A nanobody against a Desulfobacterales ferredoxin subunit

We begin with a nanobody of 123 residues that lies against the strands and loops of its target, using its framework as well as its three CDR loops. The target is a nitrite reductase/ring-hydroxylating ferredoxin subunit from Desulfobacterales, or possibly one domain of it.

Here is the target: MKIFKRIFGICETKSPENPDCWRYLSERAELELSKVPELKERGTAIRLEGKGLPNRVLVVHGSDDEFYAFENKCTHFGRRLDPLSGQQRIQCCSLGKSTFDYAGTNVSGTAKEPIKSFPVEKRNGALIIELT

And here is the starting binder: EVQLLESGGGEVQPGGSLRLSCAASGFTISNNNMSWYRQAPGKQREWVSTIKPDGRTFYAESVKGRFTISRDNAKNTLYLQMSSLRAEDTAVYYCATLMRPSSPSPLGFAEYWGQGTLVTVKP

A model of the two together, with the target as the first chain:
Amino acid sequence: MKIFKRIFGICETKSPENPDCWRYLSERAELELSKVPELKERGTAIRLEGKGLPNRVLVVHGSDDEFYAFENKCTHFGRRLDPLSGQQRIQCCSLGKSTFDYAGTNVSGTAKEPIKSFPVEKRNGALIIELT
Amino acid sequence: EVQLLESGGGEVQPGGSLRLSCAASGFTISNNNMSWYRQAPGKQREWVSTIKPDGRTFYAESVKGRFTISRDNAKNTLYLQMSSLRAEDTAVYYCATLMRPSSPSPLGFAEYWGQGTLVTVKP
């Protein structure tokens, strides 16, 4: 990641190209996997924002072939996060590089508190993310 | 009363082998993702390997080809066979599972960890 992006806390993870791949309804985000090729490979991620969503959400396809969802808000200064491919970690895009495992536990960097995670269930080719 | 109890750690020469065991109680390991993690002194905890209910296995790049995760469903026990051990493999090894809670939780999966077993690869 370029140093200028880190100064401004700019991440590489993007929203899905197909905005119709997901919706927010009844405290759940529902994501149709066949409509989001960006999340197909292990180690990839997307961010979900808007559509009445109460939190910024980072969705990660883990190296263990599981899907994880986190509040896309670092517990230090609220910057967004990127996955560290192959390491089963997410990292704040700031200079502090606060890093968290997929349980949400801080493993390095300036943040001291865990990051909020959301339950994810894969059902019939969709991800159901509970945003209670 | 989920419990995970690791054993099999010890001292070994470089290039040697060890098999770690994790006896599980309070749940069925074959129905859950089961993982090994490790933490070297003064370093971050890192993911090592996962076996899924369907039997597929996944490994961190640093151990791929040297470590094999497996399980014995009848004994409800998870294993990590470690071969070609190197000094950088020295760490406390933990077995773990992330389980979906039986009721809704704002924190996502419940984490369960063993106490760890120490592996020391001599210089």

All structures and outcomes are computed, so each verdict describes a predicted interface that no experiment has tested. Numbering runs sequentially along each chain, without an antibody scheme.

The binder's CDR2 faces an acidic stretch of the target, Asp64, Asp65 and Glu66. The framework meets the target around Gln88 and Arg89, and CDR3 reaches the target's Ala103. Each step starts from the running best, which for now is this design.

We first change the binder's Lys52 to Arg and Phe58 to Tyr. The lysine forms a salt bridge with the target's Glu66 and hydrogen bonds to the backbone of Asp64 and Asp65, while the phenylalanine rests on those aspartates and Arg42. The pair is predicted to impair binding and is dropped. No reliable pose emerges, so we cannot assign the loss to either substitution.

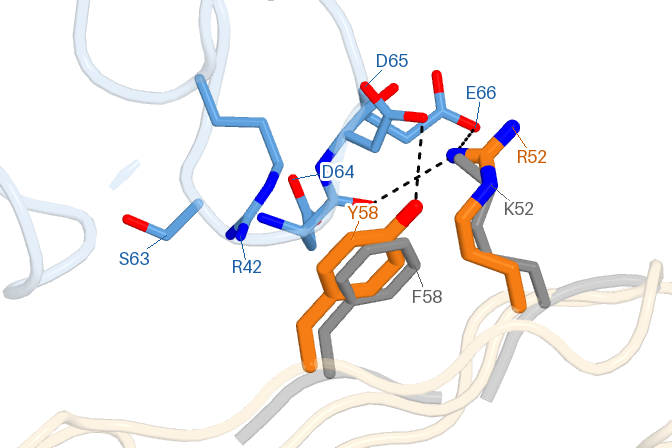
Lys52 to Arg and Phe58 to Tyr, with old side chains gray, new ones orange, and target residues Arg42 and Ser63 through Glu66 blue. Only one of the repeated predictions is pictured each time, with dashes for its possible hydrogen bonds; some don't hold up in repeat predictions, and the text doesn't count them.

Next comes Thr50 to Lys, at a CDR2 position that touches the target's Asp64. The result is a large predicted loss, and the binder's placement becomes uncertain. A positive charge would seem to suit an aspartate, but there may be no room for so long a side chain.

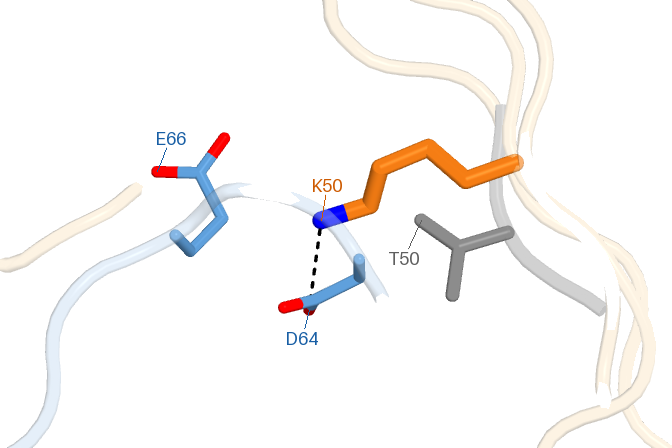
Thr50 to Lys, beside the target's Asp64 and Glu66.

In CDR3, we take Leu98 to Phe and Ser105 to Arg. The leucine grazes the target's Tyr68, and the serine has no consistent partner. This step is predicted to be strongly damaging. Both replacements add bulk, but without a dependable pose we cannot tell which matters.

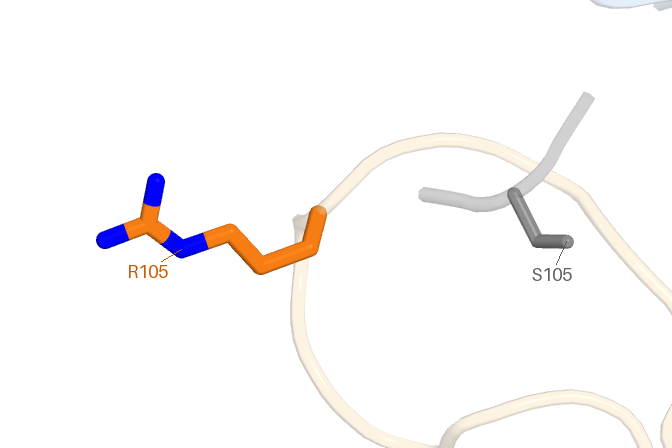
Ser105 to Arg, laid onto the earlier pose, with no target residue near enough to draw.

Arg100 to Glu reverses a CDR3 charge that only brushes the target's Val120. Predicted binding is greatly impaired, and no clear pose remains. One plausible reason is that the glutamate is repelled by the acidic residues of this site.

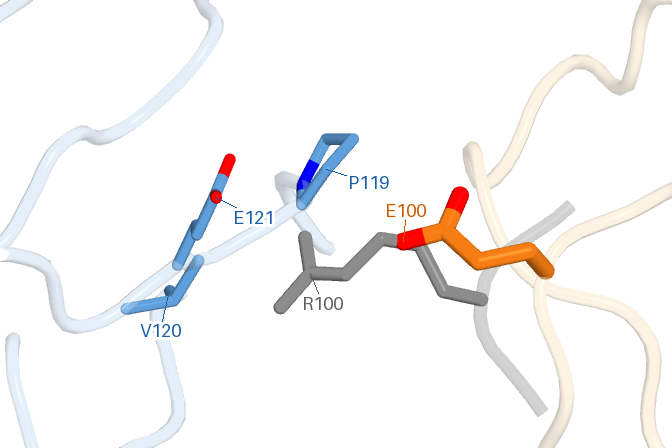
Arg100 to Glu, laid onto the earlier pose, near the target's Pro119, Val120 and Glu121.

Now consider Gly108 to Ala, where the binder makes faint contact with the target's Ser117. This is a predicted loss, with an uncertain pose. The loop may need a backbone shape or a close approach that glycine allows.

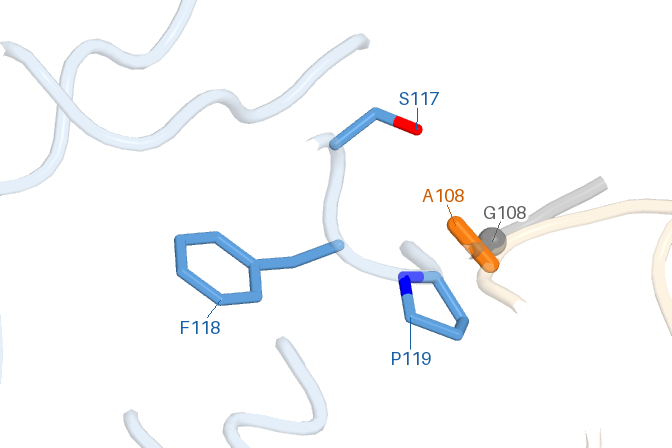
Gly108 to Ala, with the target's Ser117, Phe118 and Pro119.

We then pair Phe58 to Asn with Arg100 to Asn, replacing the ring that lies on the target's Arg42, Asp64 and Asp65 and the arginine near its Val120. The combination is predicted to be very damaging, so the starting design remains the running best. There is no trustworthy pose to help separate the two effects.

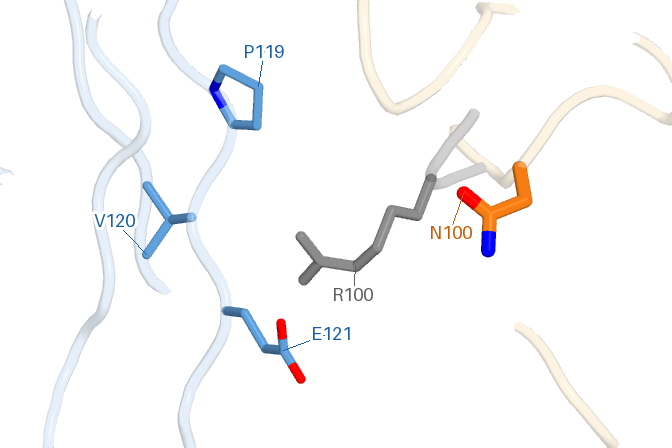
Arg100 to Asn, laid onto the earlier pose, near the target's Pro119, Val120 and Glu121.

Take Glu111 to Leu. This CDR3 glutamate leans on the target's Ala103 and sits near its Asp101, another negative charge. The substitution is predicted to be advantageous, and we carry it forward. Leucine keeps the Ala103 contact, and the binder's Leu98 settles against the target's Tyr68. The likely benefit is that repulsion disappears while packing is preserved.

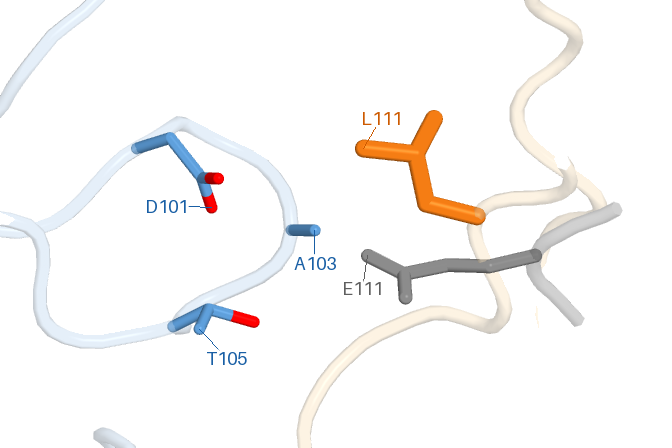
Glu111 to Leu, with the target's Asp101, Ala103 and Thr105.

On that background we try Phe58 to Val. Here the ring spans the target's Arg42, Ser63, Asp64 and Asp65. We get a large predicted gain, and valine joins the running best. It touches just Arg42 and Asp64, but the binder's Tyr37, Gln44 and Trp47 gain contacts with the target's Gln88, Gln87 and Asp64, respectively. Backbone hydrogen bonds involving the binder's Arg45 and Ser105 disappear, and its Phe109 leaves the target's Tyr68. Perhaps a compact, nonpolar side chain lets the framework seat more closely.

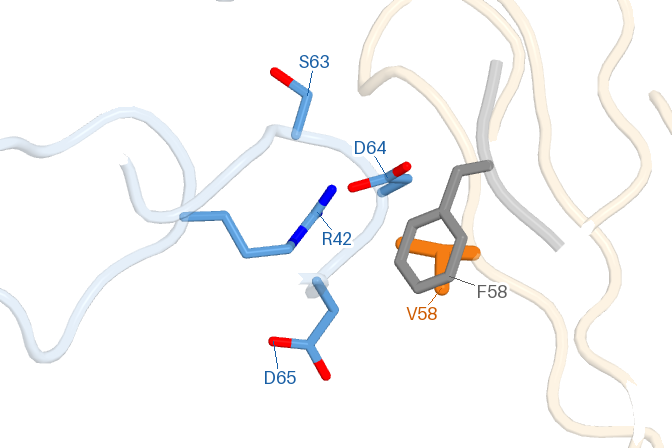
Phe58 to Val, with the target's Arg42, Ser63, Asp64 and Asp65.

Leu107 to Gly removes a CDR3 side chain that skims the target's Pro114. It is predicted to be tolerated, with no advantage, and is not kept. The glycine lightly meets the target's Ser117, while the binder's Pro104 loses contact with the target's Phe118, Pro119 and Leu131. That packing may contribute little overall.

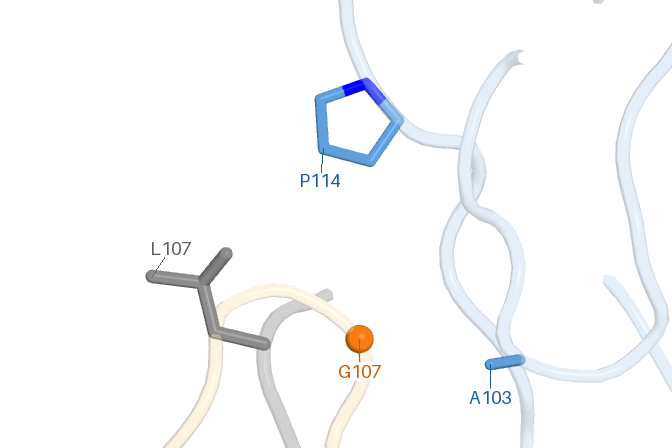
Leu107 to Gly, with the target's Ala103 and Pro114.

The next step combines Tyr59 to Phe with Arg100 to Ile. The tyrosine hardly reaches the target's Arg42. The binder's Arg100, in the running best, now forms a salt bridge with the target's Glu66, hydrogen bonds to the Phe67 backbone and lies against Tyr68. Predicted binding is about unchanged, and neither substitution is kept. Isoleucine finds no lasting partner and the binder's Pro104 loses contacts, but its Phe109 gains the target's Phe118 and Pro119, which may compensate.

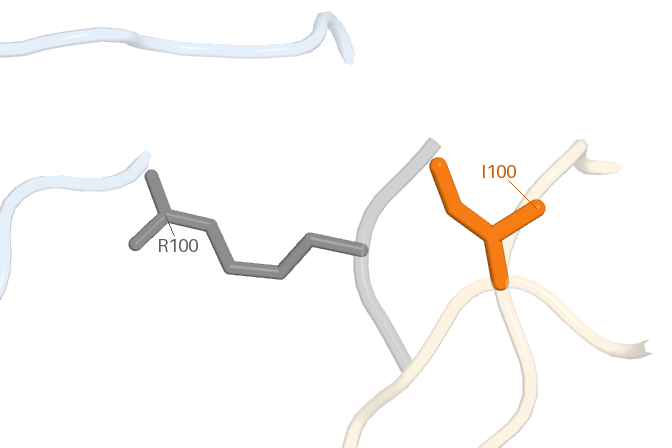
Arg100 to Ile, with the old binder laid onto the new pose and no target residue close enough to draw.

What about Arg100 to Tyr, replacing the same links to the target's Glu66, Phe67 and Tyr68? This is predicted to be damaging. The tyrosine makes no stable contact, and this time nothing appears elsewhere to offset what the arginine supplied.

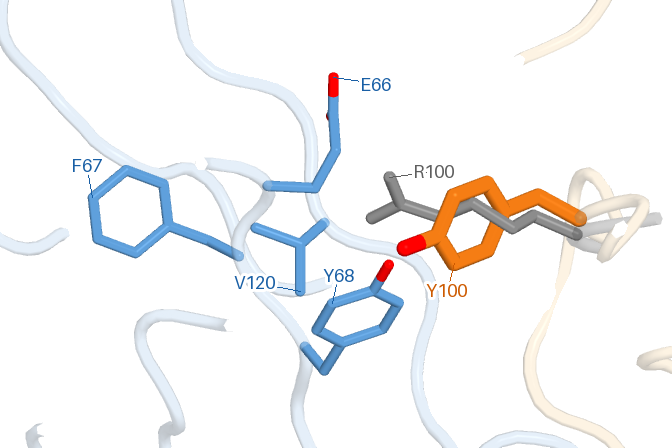
Arg100 to Tyr, with the target's Glu66, Phe67, Tyr68 and Val120.

Further along CDR3, we change Ser102 to Tyr and Leu107 to Gln. The old residues graze the target's Pro119 and Pro114, respectively. The pair is predicted to be tolerated, leaving the running best in place. Neither newcomer engages the target. The binder's Arg100 loses its backbone hydrogen bond and Pro104 loses packing, possibly balanced by Phe109 reaching the target's Pro119.

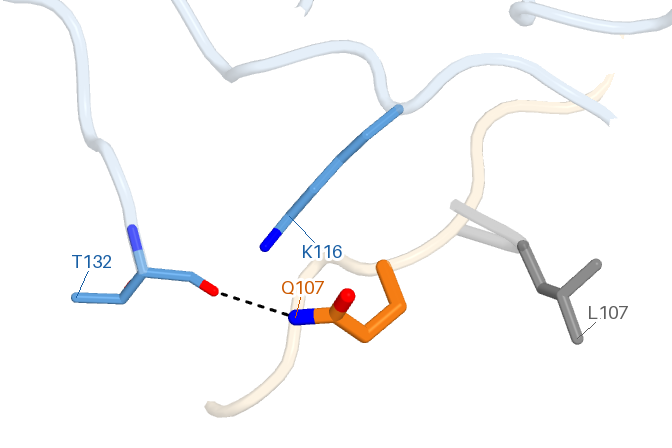
Leu107 to Gln, with the old binder laid onto the new pose, near the target's Lys116 and Thr132.

Pro106 to Tyr alters a binder residue in glancing contact with the target's Pro114, Ile115 and Lys116. The prediction hardly moves, so we retain proline. The tyrosine has no steady partner, the binder's Pro104 again loses packing, and its Arg45 approaches the target's like-charged Arg89. This part of the loop seems able to shift at little cost.

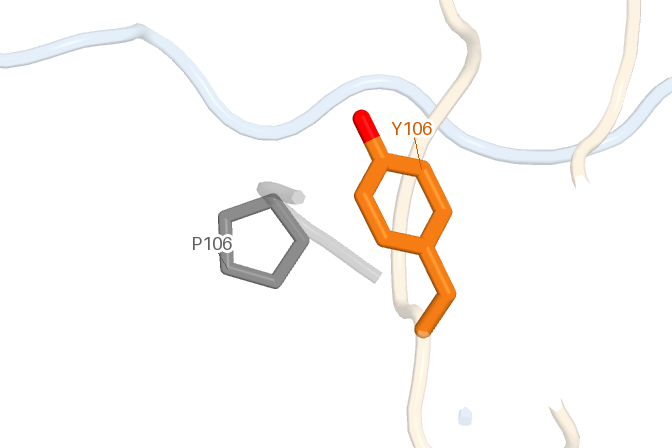
Pro106 to Tyr, with the old binder laid onto the new pose and no target residue within drawing range.

With Arg100 to Phe, we return to the side chain that engages the target's Glu66, Phe67 and Tyr68. The predicted loss is large. The ring touches only the target's Pro119, the binder's Pro104 sheds contacts, and its Arg45 nears the target's Arg89. As with tyrosine, the arginine's interactions seem to be lost without adequate compensation.

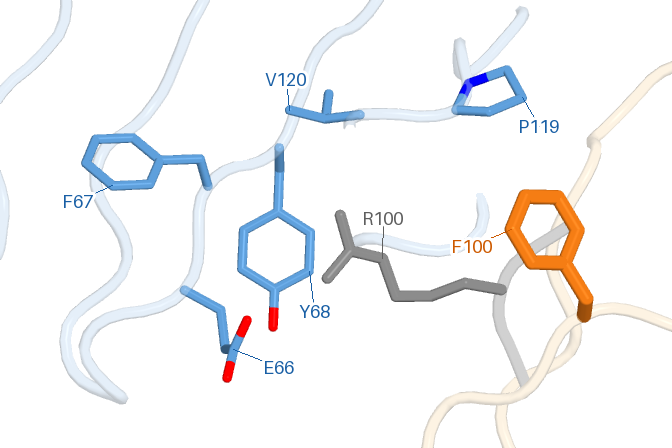
Arg100 to Phe, with the target's Glu66, Phe67, Tyr68, Pro119 and Val120.

Now we combine Pro104 to Gly with Leu107 to Gly. The proline lies against the target's Phe118, Pro119 and Glu130 through Thr132, while the leucine just reaches Pro114. This step is predicted to improve binding, and both substitutions are carried forward. Neither glycine holds a contact, but the binder's Phe109 gains the target's Phe118 and Pro119. Since Leu107 to Gly alone was neutral, the gain appears to need Gly104, by itself or in concert with Gly107. A more flexible loop may let Phe109 settle while Arg100 stays engaged.

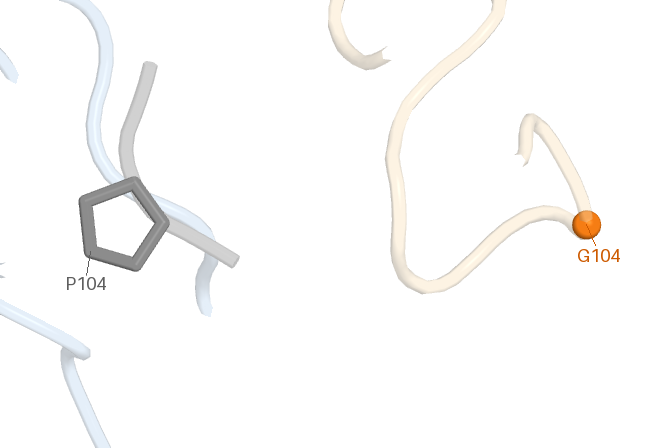
Pro104 to Gly, with the old binder laid onto the new pose and no target residue near enough to show.

Phe109 to Trp enlarges the ring now resting on the target's Ala103, Ser117, Phe118 and Pro119. It is predicted to impair binding and is dropped. Tryptophan keeps only Ala103, and the binder's Arg100 loses its hold on the target's Phe67 and Tyr68. The bigger ring probably fits poorly and disturbs the loop.

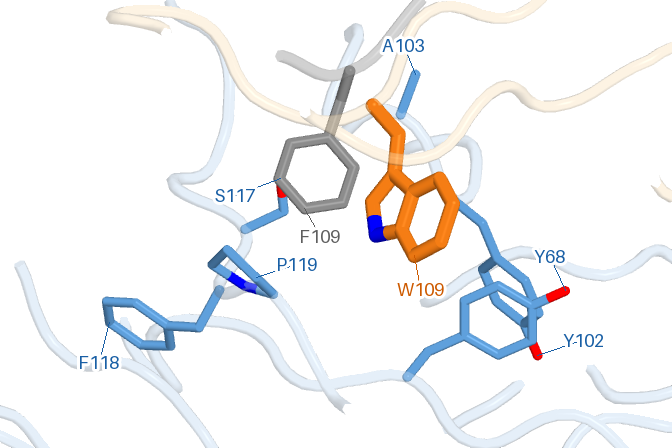
Phe109 to Trp, with the target's Tyr68, Tyr102, Ala103 and Ser117 through Pro119.

The best design overall therefore carries Phe58 to Val, Pro104 to Gly, Leu107 to Gly and Glu111 to Leu. It shows a large predicted gain over the start, with a confidently modelled interface.

Its sequence is: EVQLLESGGGEVQPGGSLRLSCAASGFTISNNNMSWYRQAPGKQREWVSTIKPDGRTVYAESVKGRFTISRDNAKNTLYLQMSSLRAEDTAVYYCATLMRPSSGSPGGFALYWGQGTLVTVKP

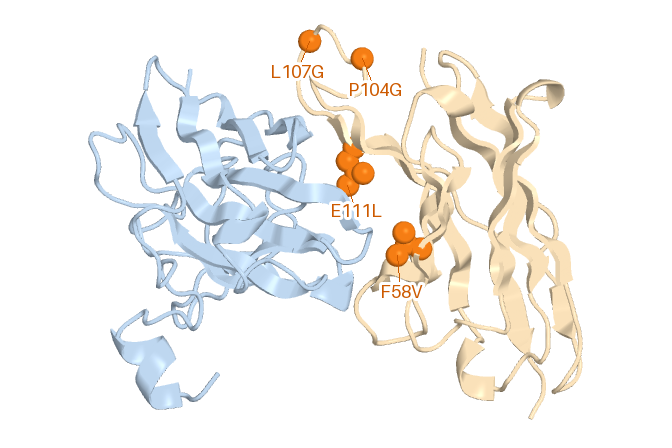
The final complex, with the target pale blue, the binder pale orange and the side chains that differ from the start as orange spheres.

So what does this target want? The predictions favor positive side chains facing its acidic stretch: the binder's Lys52 and Arg100 pair with the target's Glu66, and Arg56 with its Asp65. Beside them, the binder's Asn33 hydrogen bonds to Glu66, and compact residues, Thr50 and Val58, fit against the target's Asp64. The framework's Tyr37, Gln44 and Trp47 bring aromatic packing and hydrogen bonds to the target's Gly86 through Arg89.

In CDR3, the predictions favor hydrophobic side chains of the appropriate size: Leu98 on the target's Tyr68, Phe109 across its Ala103, Phe118 and Pro119, and uncharged Leu111 beside its Asp101, with glycines at binder positions 104 and 107. They argue against an acid at binder position 100 or 111, tyrosine or phenylalanine at 100, lysine at 50 and tryptophan at 109.